Engineer: The target is the bacterial divalent-cation tolerance protein CutA.

Target sequence: MIPQKTSKAIVIFITAASNNEAKKIGHILIEENLIACCNIVQSVESIFRWQGKLHSEQEVLMLCKTREELFGTIEKRVRQLHSYEVPEIIAMPITQGSEDYLNWIVKETKPDQETRDK

Starting binder: GKREAERIAERELREAEKIYRRYLKRAEELGFASYFYFFYLDAQDAIEREKYPILDAFKKFRAALSDTLTDEQFEVIEEFAREVDRAGAEIRAQ

Computed backbone of the complex, before any changes:
Amino acid sequence: MIPQKTSKAIVIFITAASNNEAKKIGHILIEENLIACCNIVQSVESIFRWQGKLHSEQEVLMLCKTREELFGTIEKRVRQLHSYEVPEIIAMPITQGSEDYLNWIVKETKPDQETRDK
Amino acid sequence: GKREAERIAERELREAEKIYRRYLKRAEELGFASYFYFFYLDAQDAIEREKYPILDAFKKFRAALSDTLTDEQFEVIEEFAREVDRAGAEIRAQ
């Protein structure tokens, strides 16, 4: 008995090295019913400091819409598929959205207790 | 005009597409055409980023999908990868 009214939608942000990598990851996550959709934003410049040095990299940003309870499963799957050893995978709650759209996200993704390994 | 490396990569990508279309029929017959397309995206990425051989991308792909695809399905992807590697090496040698 999972209270469906308490399933909350999130956006998971994933940074990929290339458009093709983002497309592969997105397609596999959708195929496995882990996300409802993803937007792929190309030509993202990532500026960061690492080991005392300033870096600027061209990357691709994925915005994946799913249920919050699937985050752990998605993180494990993305680590298996991603070319980076430590990929950026972070999430934010969707605090507001149209009712039909939020219901669609839930409809297109696995229920927590019947489709997860545990 | 285009740079020499860009012209070579474009030719490799066109050849890879021809090879992909030949193998796609077997992938459809074996019921894994979508996953074959996902590997084709990895192959395109490797060509565009000059990450040879394509067979290395296949080894990573096989590891990530070992519980999803059968050995027979992986054999199709491996044959595709090896043929793309051979064709690409010939193009780069010209």

All structures and binding outcomes here are computed, not measured.

What happens with F38Y in the binder's second helix and A64L in its third?

Analyst: Predicted affinity falls sharply. Phe38 originally rests against the target's His27 and Ile28, while Ala64 meets its Gln80 and makes a backbone hydrogen bond to its Arg77. The variant cannot be placed reliably, and neither mutation can be blamed alone.

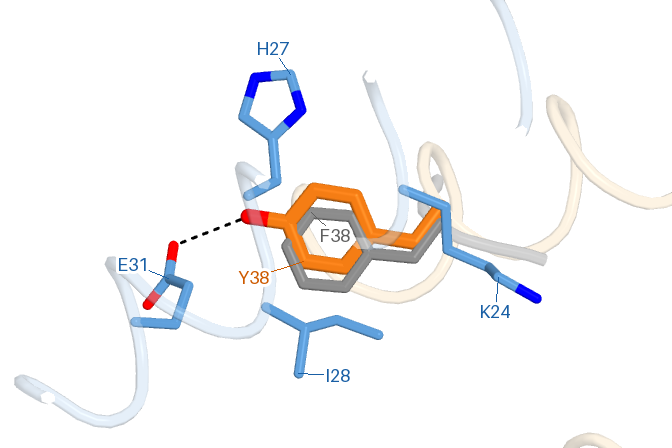
F38Y is shown with the old side chain gray, the new one orange, and target Lys24, His27, Ile28 and Glu31 blue. Throughout, dashed lines are the polar contacts of just the one model drawn; the description keeps to bonds found in a majority of the models.

Engineer: What about A64R by itself?

Analyst: Predicted affinity again falls steeply, with no dependable binding arrangement. Alanine sits close against target Arg77 and Gln80, so arginine may be too bulky, or repelled by Arg77.

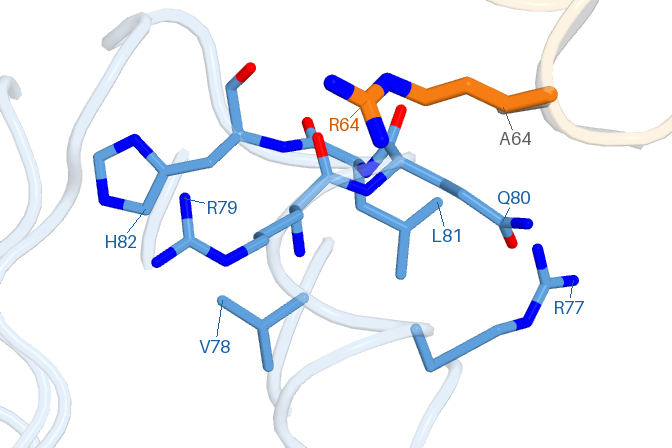
A64R is overlaid on the earlier pose, near target Arg77, Gln80 and Leu81.

Engineer: And L41D, in the second helix?

Analyst: There is a large fall in predicted affinity. Leucine lies against target Asn20, Lys23 and Lys24, whereas the variant's placement is uncertain. Lysines have long hydrocarbon stems, and covering these probably matters more here than offering an opposite charge.

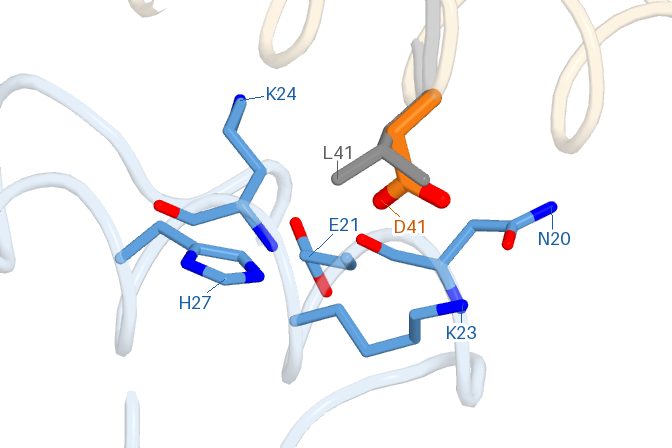
L41D is overlaid on the earlier pose, near target Asn20, Lys23 and Lys24.

Engineer: How does L65Q fare in the third helix?

Analyst: Predicted affinity falls a long way, leaving no trustworthy structure of the complex. Leu65 only grazes target Glu32 and Arg77, so its contacts don't explain a loss this large.

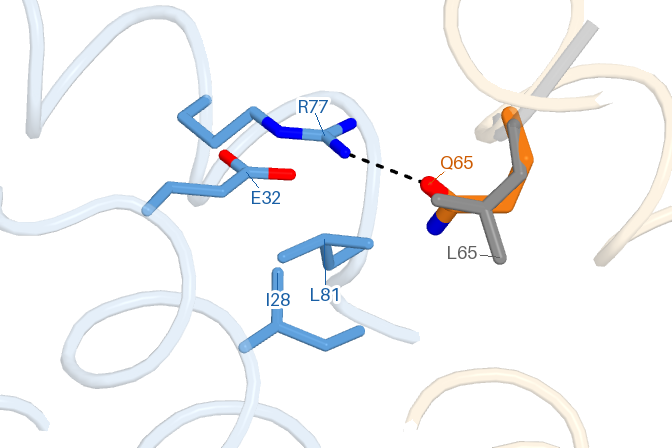
L65Q appears with target Ile28, Glu32, Arg77 and Leu81.

Engineer: What does F38A do?

Analyst: Predicted affinity rises, and this variant becomes the baseline. Alanine gives up target His27 but keeps Ile28. Meanwhile, binder Ser34 gains packing and a hydrogen bond with target Glu31, and binder Tyr35 reaches target Ile28. Removing the ring plausibly lets the helix settle closer.

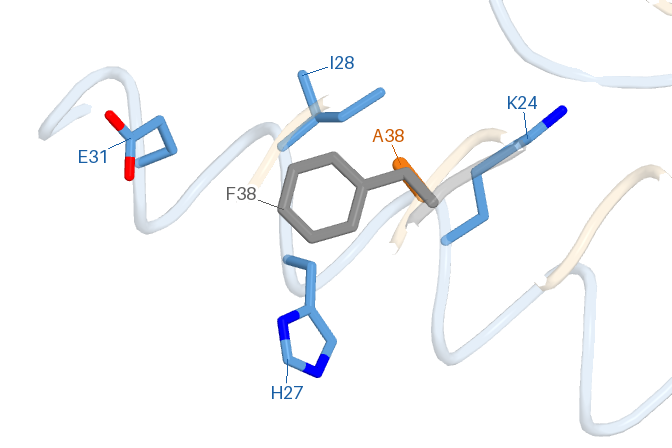
F38A is shown beside target His27, Ile28 and Glu31.

Engineer: On that baseline, what comes of A64S?

Analyst: Predicted affinity holds about level, so alanine stays. Serine trades alanine's contacts for a hydrogen bond to the backbone of target Gln80, and binder Leu41 gains a backbone hydrogen bond to target Asn20. Taken with arginine's result, this suggests that small residues fit here.

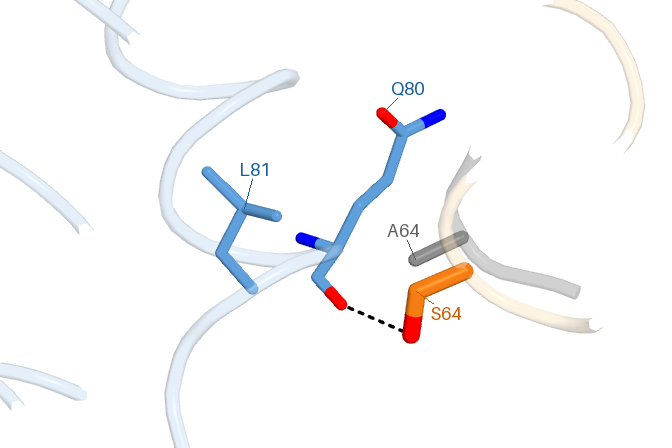
A64S appears beside target Gln80 and Leu81.

Engineer: Suppose the second helix takes Y37H and R49F together?

Analyst: Little changes in predicted affinity, and neither is kept. His37 leans on target His27 as tyrosine does, so one ring may substitute for another. Arg49 skims target Ala17 and Ser18, and Phe49 skims only Ser18. Binder Asp45 adds a hydrogen bond to target Asn20, without evident net benefit.

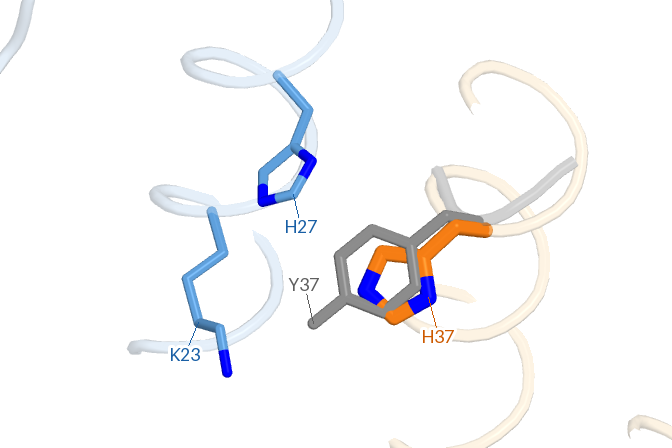
Y37H is drawn with target Lys23 and His27.

Engineer: How about L41Y?

Analyst: Predicted affinity is essentially unchanged, so leucine remains. Tyrosine loses the packing with target Asn20 but still covers Lys23 and Lys24. Unlike aspartate, both residues offer a broad nonpolar surface, which seems to suit those lysines.

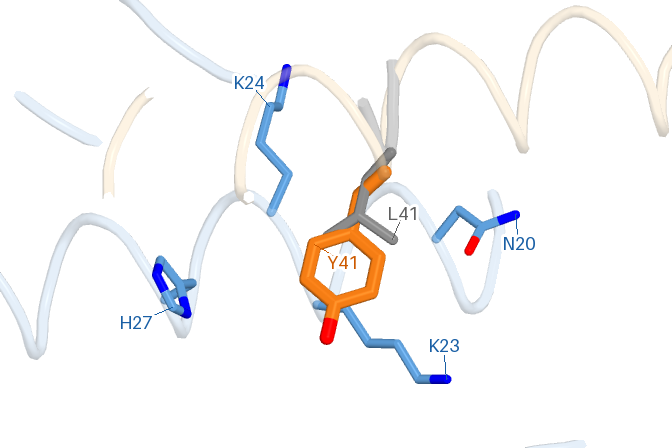
L41Y is shown among target Asn20, Lys23 and Lys24.

Engineer: And D45H, a turn further along?

Analyst: Predicted affinity falls. Aspartate hydrogen-bonds to target Ser18 and sits against Asn20, while histidine merely brushes both. A short hydrogen-bond acceptor appears to fit better, and a new backbone bond from binder Leu41 to target Asn20 doesn't compensate.

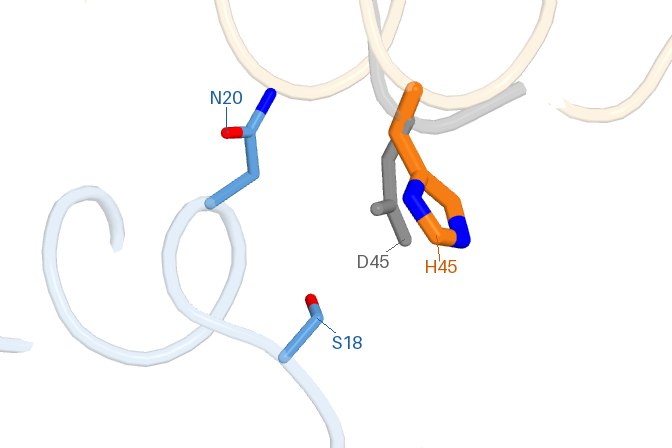
D45H appears with target Ser18 and Asn20.

Engineer: What follows from L65N with T68R, in the loop after the third helix?

Analyst: Predicted affinity rises, and both join the baseline. Asn65 hydrogen-bonds to target Arg77, which leucine hardly reaches. Arg68 gives up threonine's hydrogen bond to that arginine, but lies against it and target Glu32, forming a salt bridge with the glutamate. These gains apparently outweigh having two positive charges close together, though the credit can't be divided.

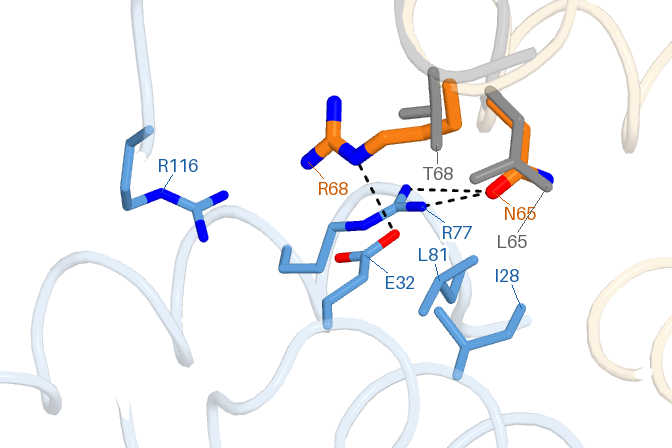
T68R and L65N are drawn with target Ile28, Glu32, Arg77 and Leu81.

Engineer: What about Y35R with Y37N, in the second helix?

Analyst: Predicted affinity falls heavily, and no reliable docking emerges. In the baseline, Tyr35 spans target Ile28, Glu31 and Glu32, hydrogen-bonding to the last, while Tyr37 meets target His27. Losing aromatic packing is a likely cause, but either mutation could be responsible.

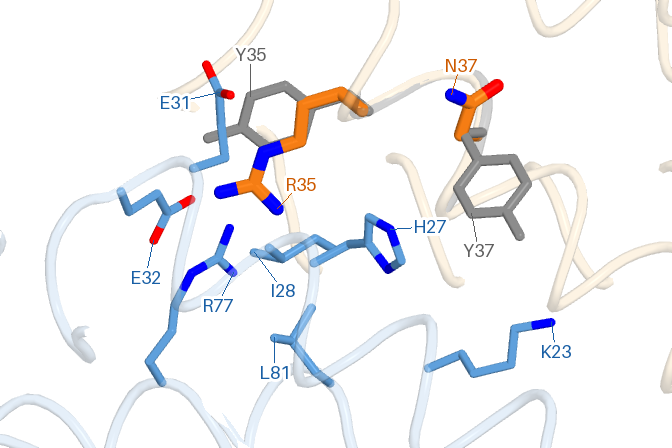
Y35R and Y37N are overlaid on the earlier pose, near target His27, Ile28, Glu31 and Glu32.

Engineer: How does R7E fare in the first helix?

Analyst: Predicted affinity stays about the same, and the mutation is dropped. Neither side chain makes lasting contact with the target, which probably explains why reversing the charge matters so little.

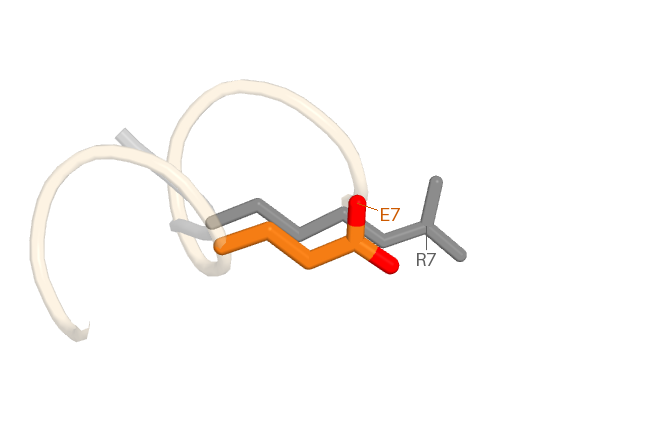
R7E is shown with no target residue close enough to draw.

Engineer: And A38Y?

Analyst: It brings a steep fall in predicted affinity. Where alanine touches only target Ile28, tyrosine adds His27 and Glu31, including a hydrogen bond to the glutamate. However, binder Ser34 loses its hold on target Glu31, and binder Tyr35 loses its packing with target Glu32. The large ring seems to gain contacts at its neighbours' expense.

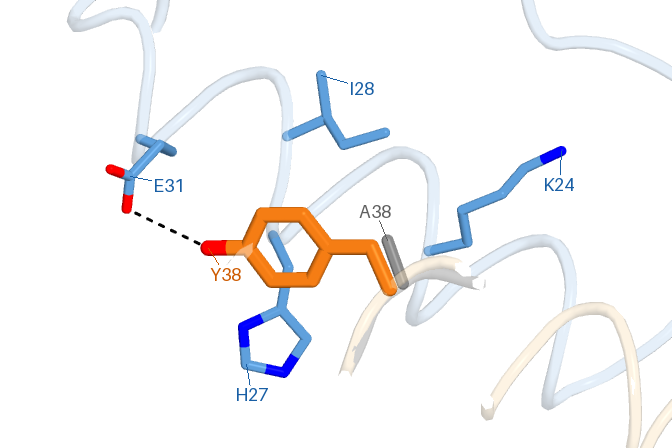
A38Y appears beside target His27, Ile28 and Glu31.

Engineer: What do Y35L and R68I do together?

Analyst: Predicted affinity falls sharply, and the binder's position becomes uncertain. Tyr35 hydrogen-bonds to target Glu32, and Arg68 forms a salt bridge with it. Hydrocarbon side chains can do neither, which may explain the loss, although their separate effects are unknown.

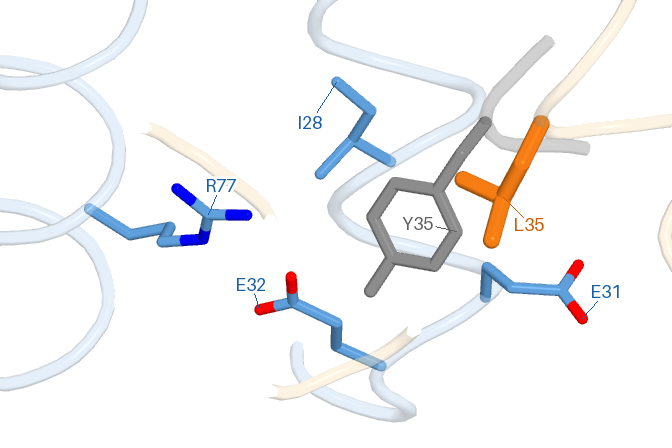
Y35L is drawn with target Ile28, Glu31, Glu32 and Arg77.

Engineer: What about S34V, in the second helix?

Analyst: Predicted affinity rises, making this the baseline. Valine sacrifices serine's hydrogen bond to target Glu31 but nestles against both Glu31 and His27, and binder Gln44 gains a hydrogen bond to target Asn20. The added packing may be worth more than a bond that competes with water.

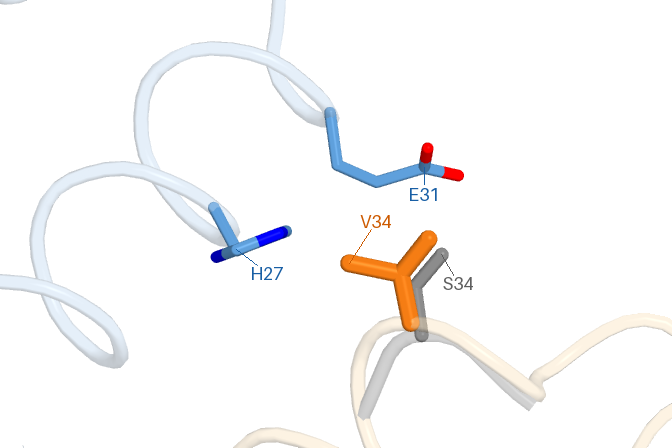
S34V is shown beside target His27 and Glu31.

Engineer: How does A38L turn out?

Analyst: Predicted affinity falls far below the baseline, with no credible placement. Ala38 now tucks against target Lys24 and Ile28, where leucine probably lacks room. That fits alanine also outperforming phenylalanine and tyrosine.

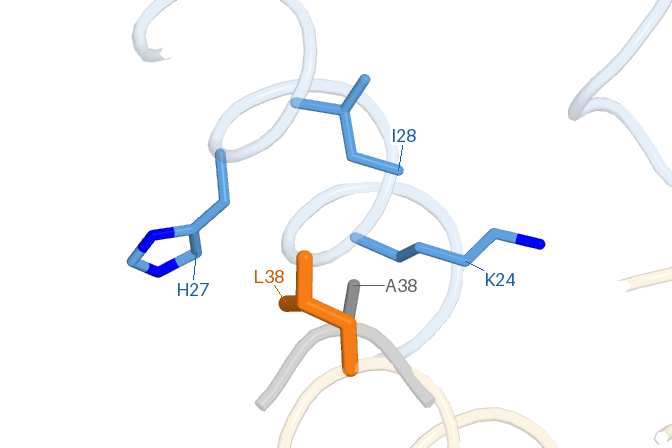
A38L appears with target Lys24, His27 and Ile28.

Engineer: And N65F?

Analyst: Predicted affinity falls, so asparagine stays. Phenylalanine contacts target Ile28, Arg77 and Leu81 but forfeits the hydrogen bond to Arg77, and binder Arg68 loses its packing against that same residue. Extra nonpolar contact apparently doesn't repay those losses.

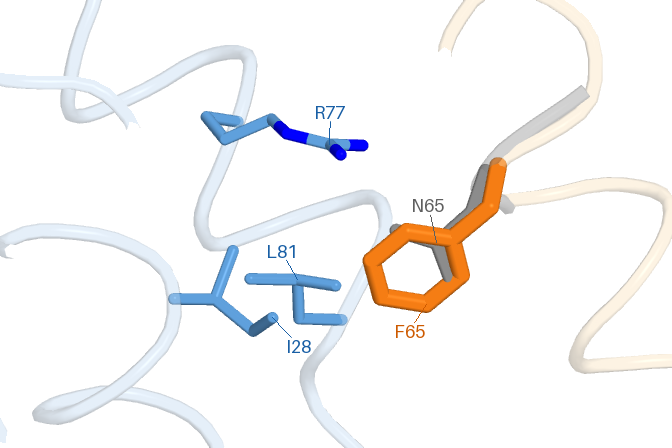
N65F is drawn with target Ile28, Arg77 and Leu81.

Engineer: Which design is best overall?

Analyst: The one carrying S34V, F38A, L65N and T68R. Its predicted affinity is far above the starting design's, and its interface is modelled with confidence.

Final binder: GKREAERIAERELREAEKIYRRYLKRAEELGFAVYFYAFYLDAQDAIEREKYPILDAFKKFRAANSDRLTDEQFEVIEEFAREVDRAGAEIRAQ

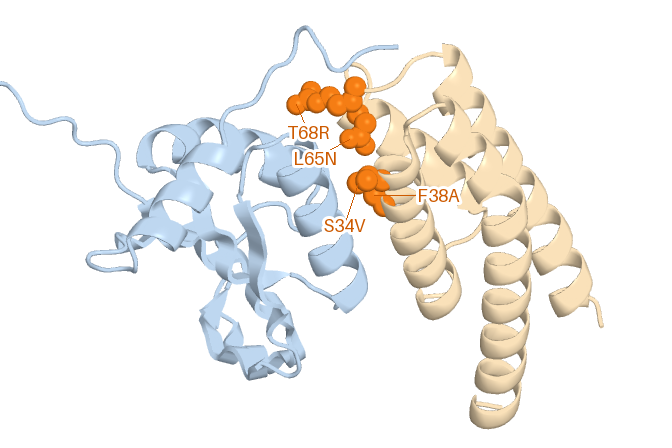
The final complex shows the target in pale blue and the binder in pale orange, with side chains that differ from the start as orange spheres.

Engineer: What does this target want from a binder?

Analyst: The predictions favor a second helix lying close along the target from Ser18 to Glu32. On the binder, that means a small alanine at 38, valine at 34, and leucine or tyrosine at 41 to cover the target's lysines. They also favor keeping Tyr35 and a ring at 37, though that evidence comes from paired mutations.

Polar contacts flank this packing. Binder Asp42 pairs with target Lys24, binder Gln44 and Asp45 hydrogen-bond to target Asn20, and Asp45 also bonds to target Ser18. At the other end, the favored binder has a small residue at 64, Asn65 bonding to target Arg77, and Arg68 pairing with target Glu32.

The predictions argue against bulk at binder positions 38 and 64, aspartate at 41, histidine at 45, and glutamine or phenylalanine at 65. A side chain that adds contacts of its own can still lower predicted affinity when its neighbours lose theirs.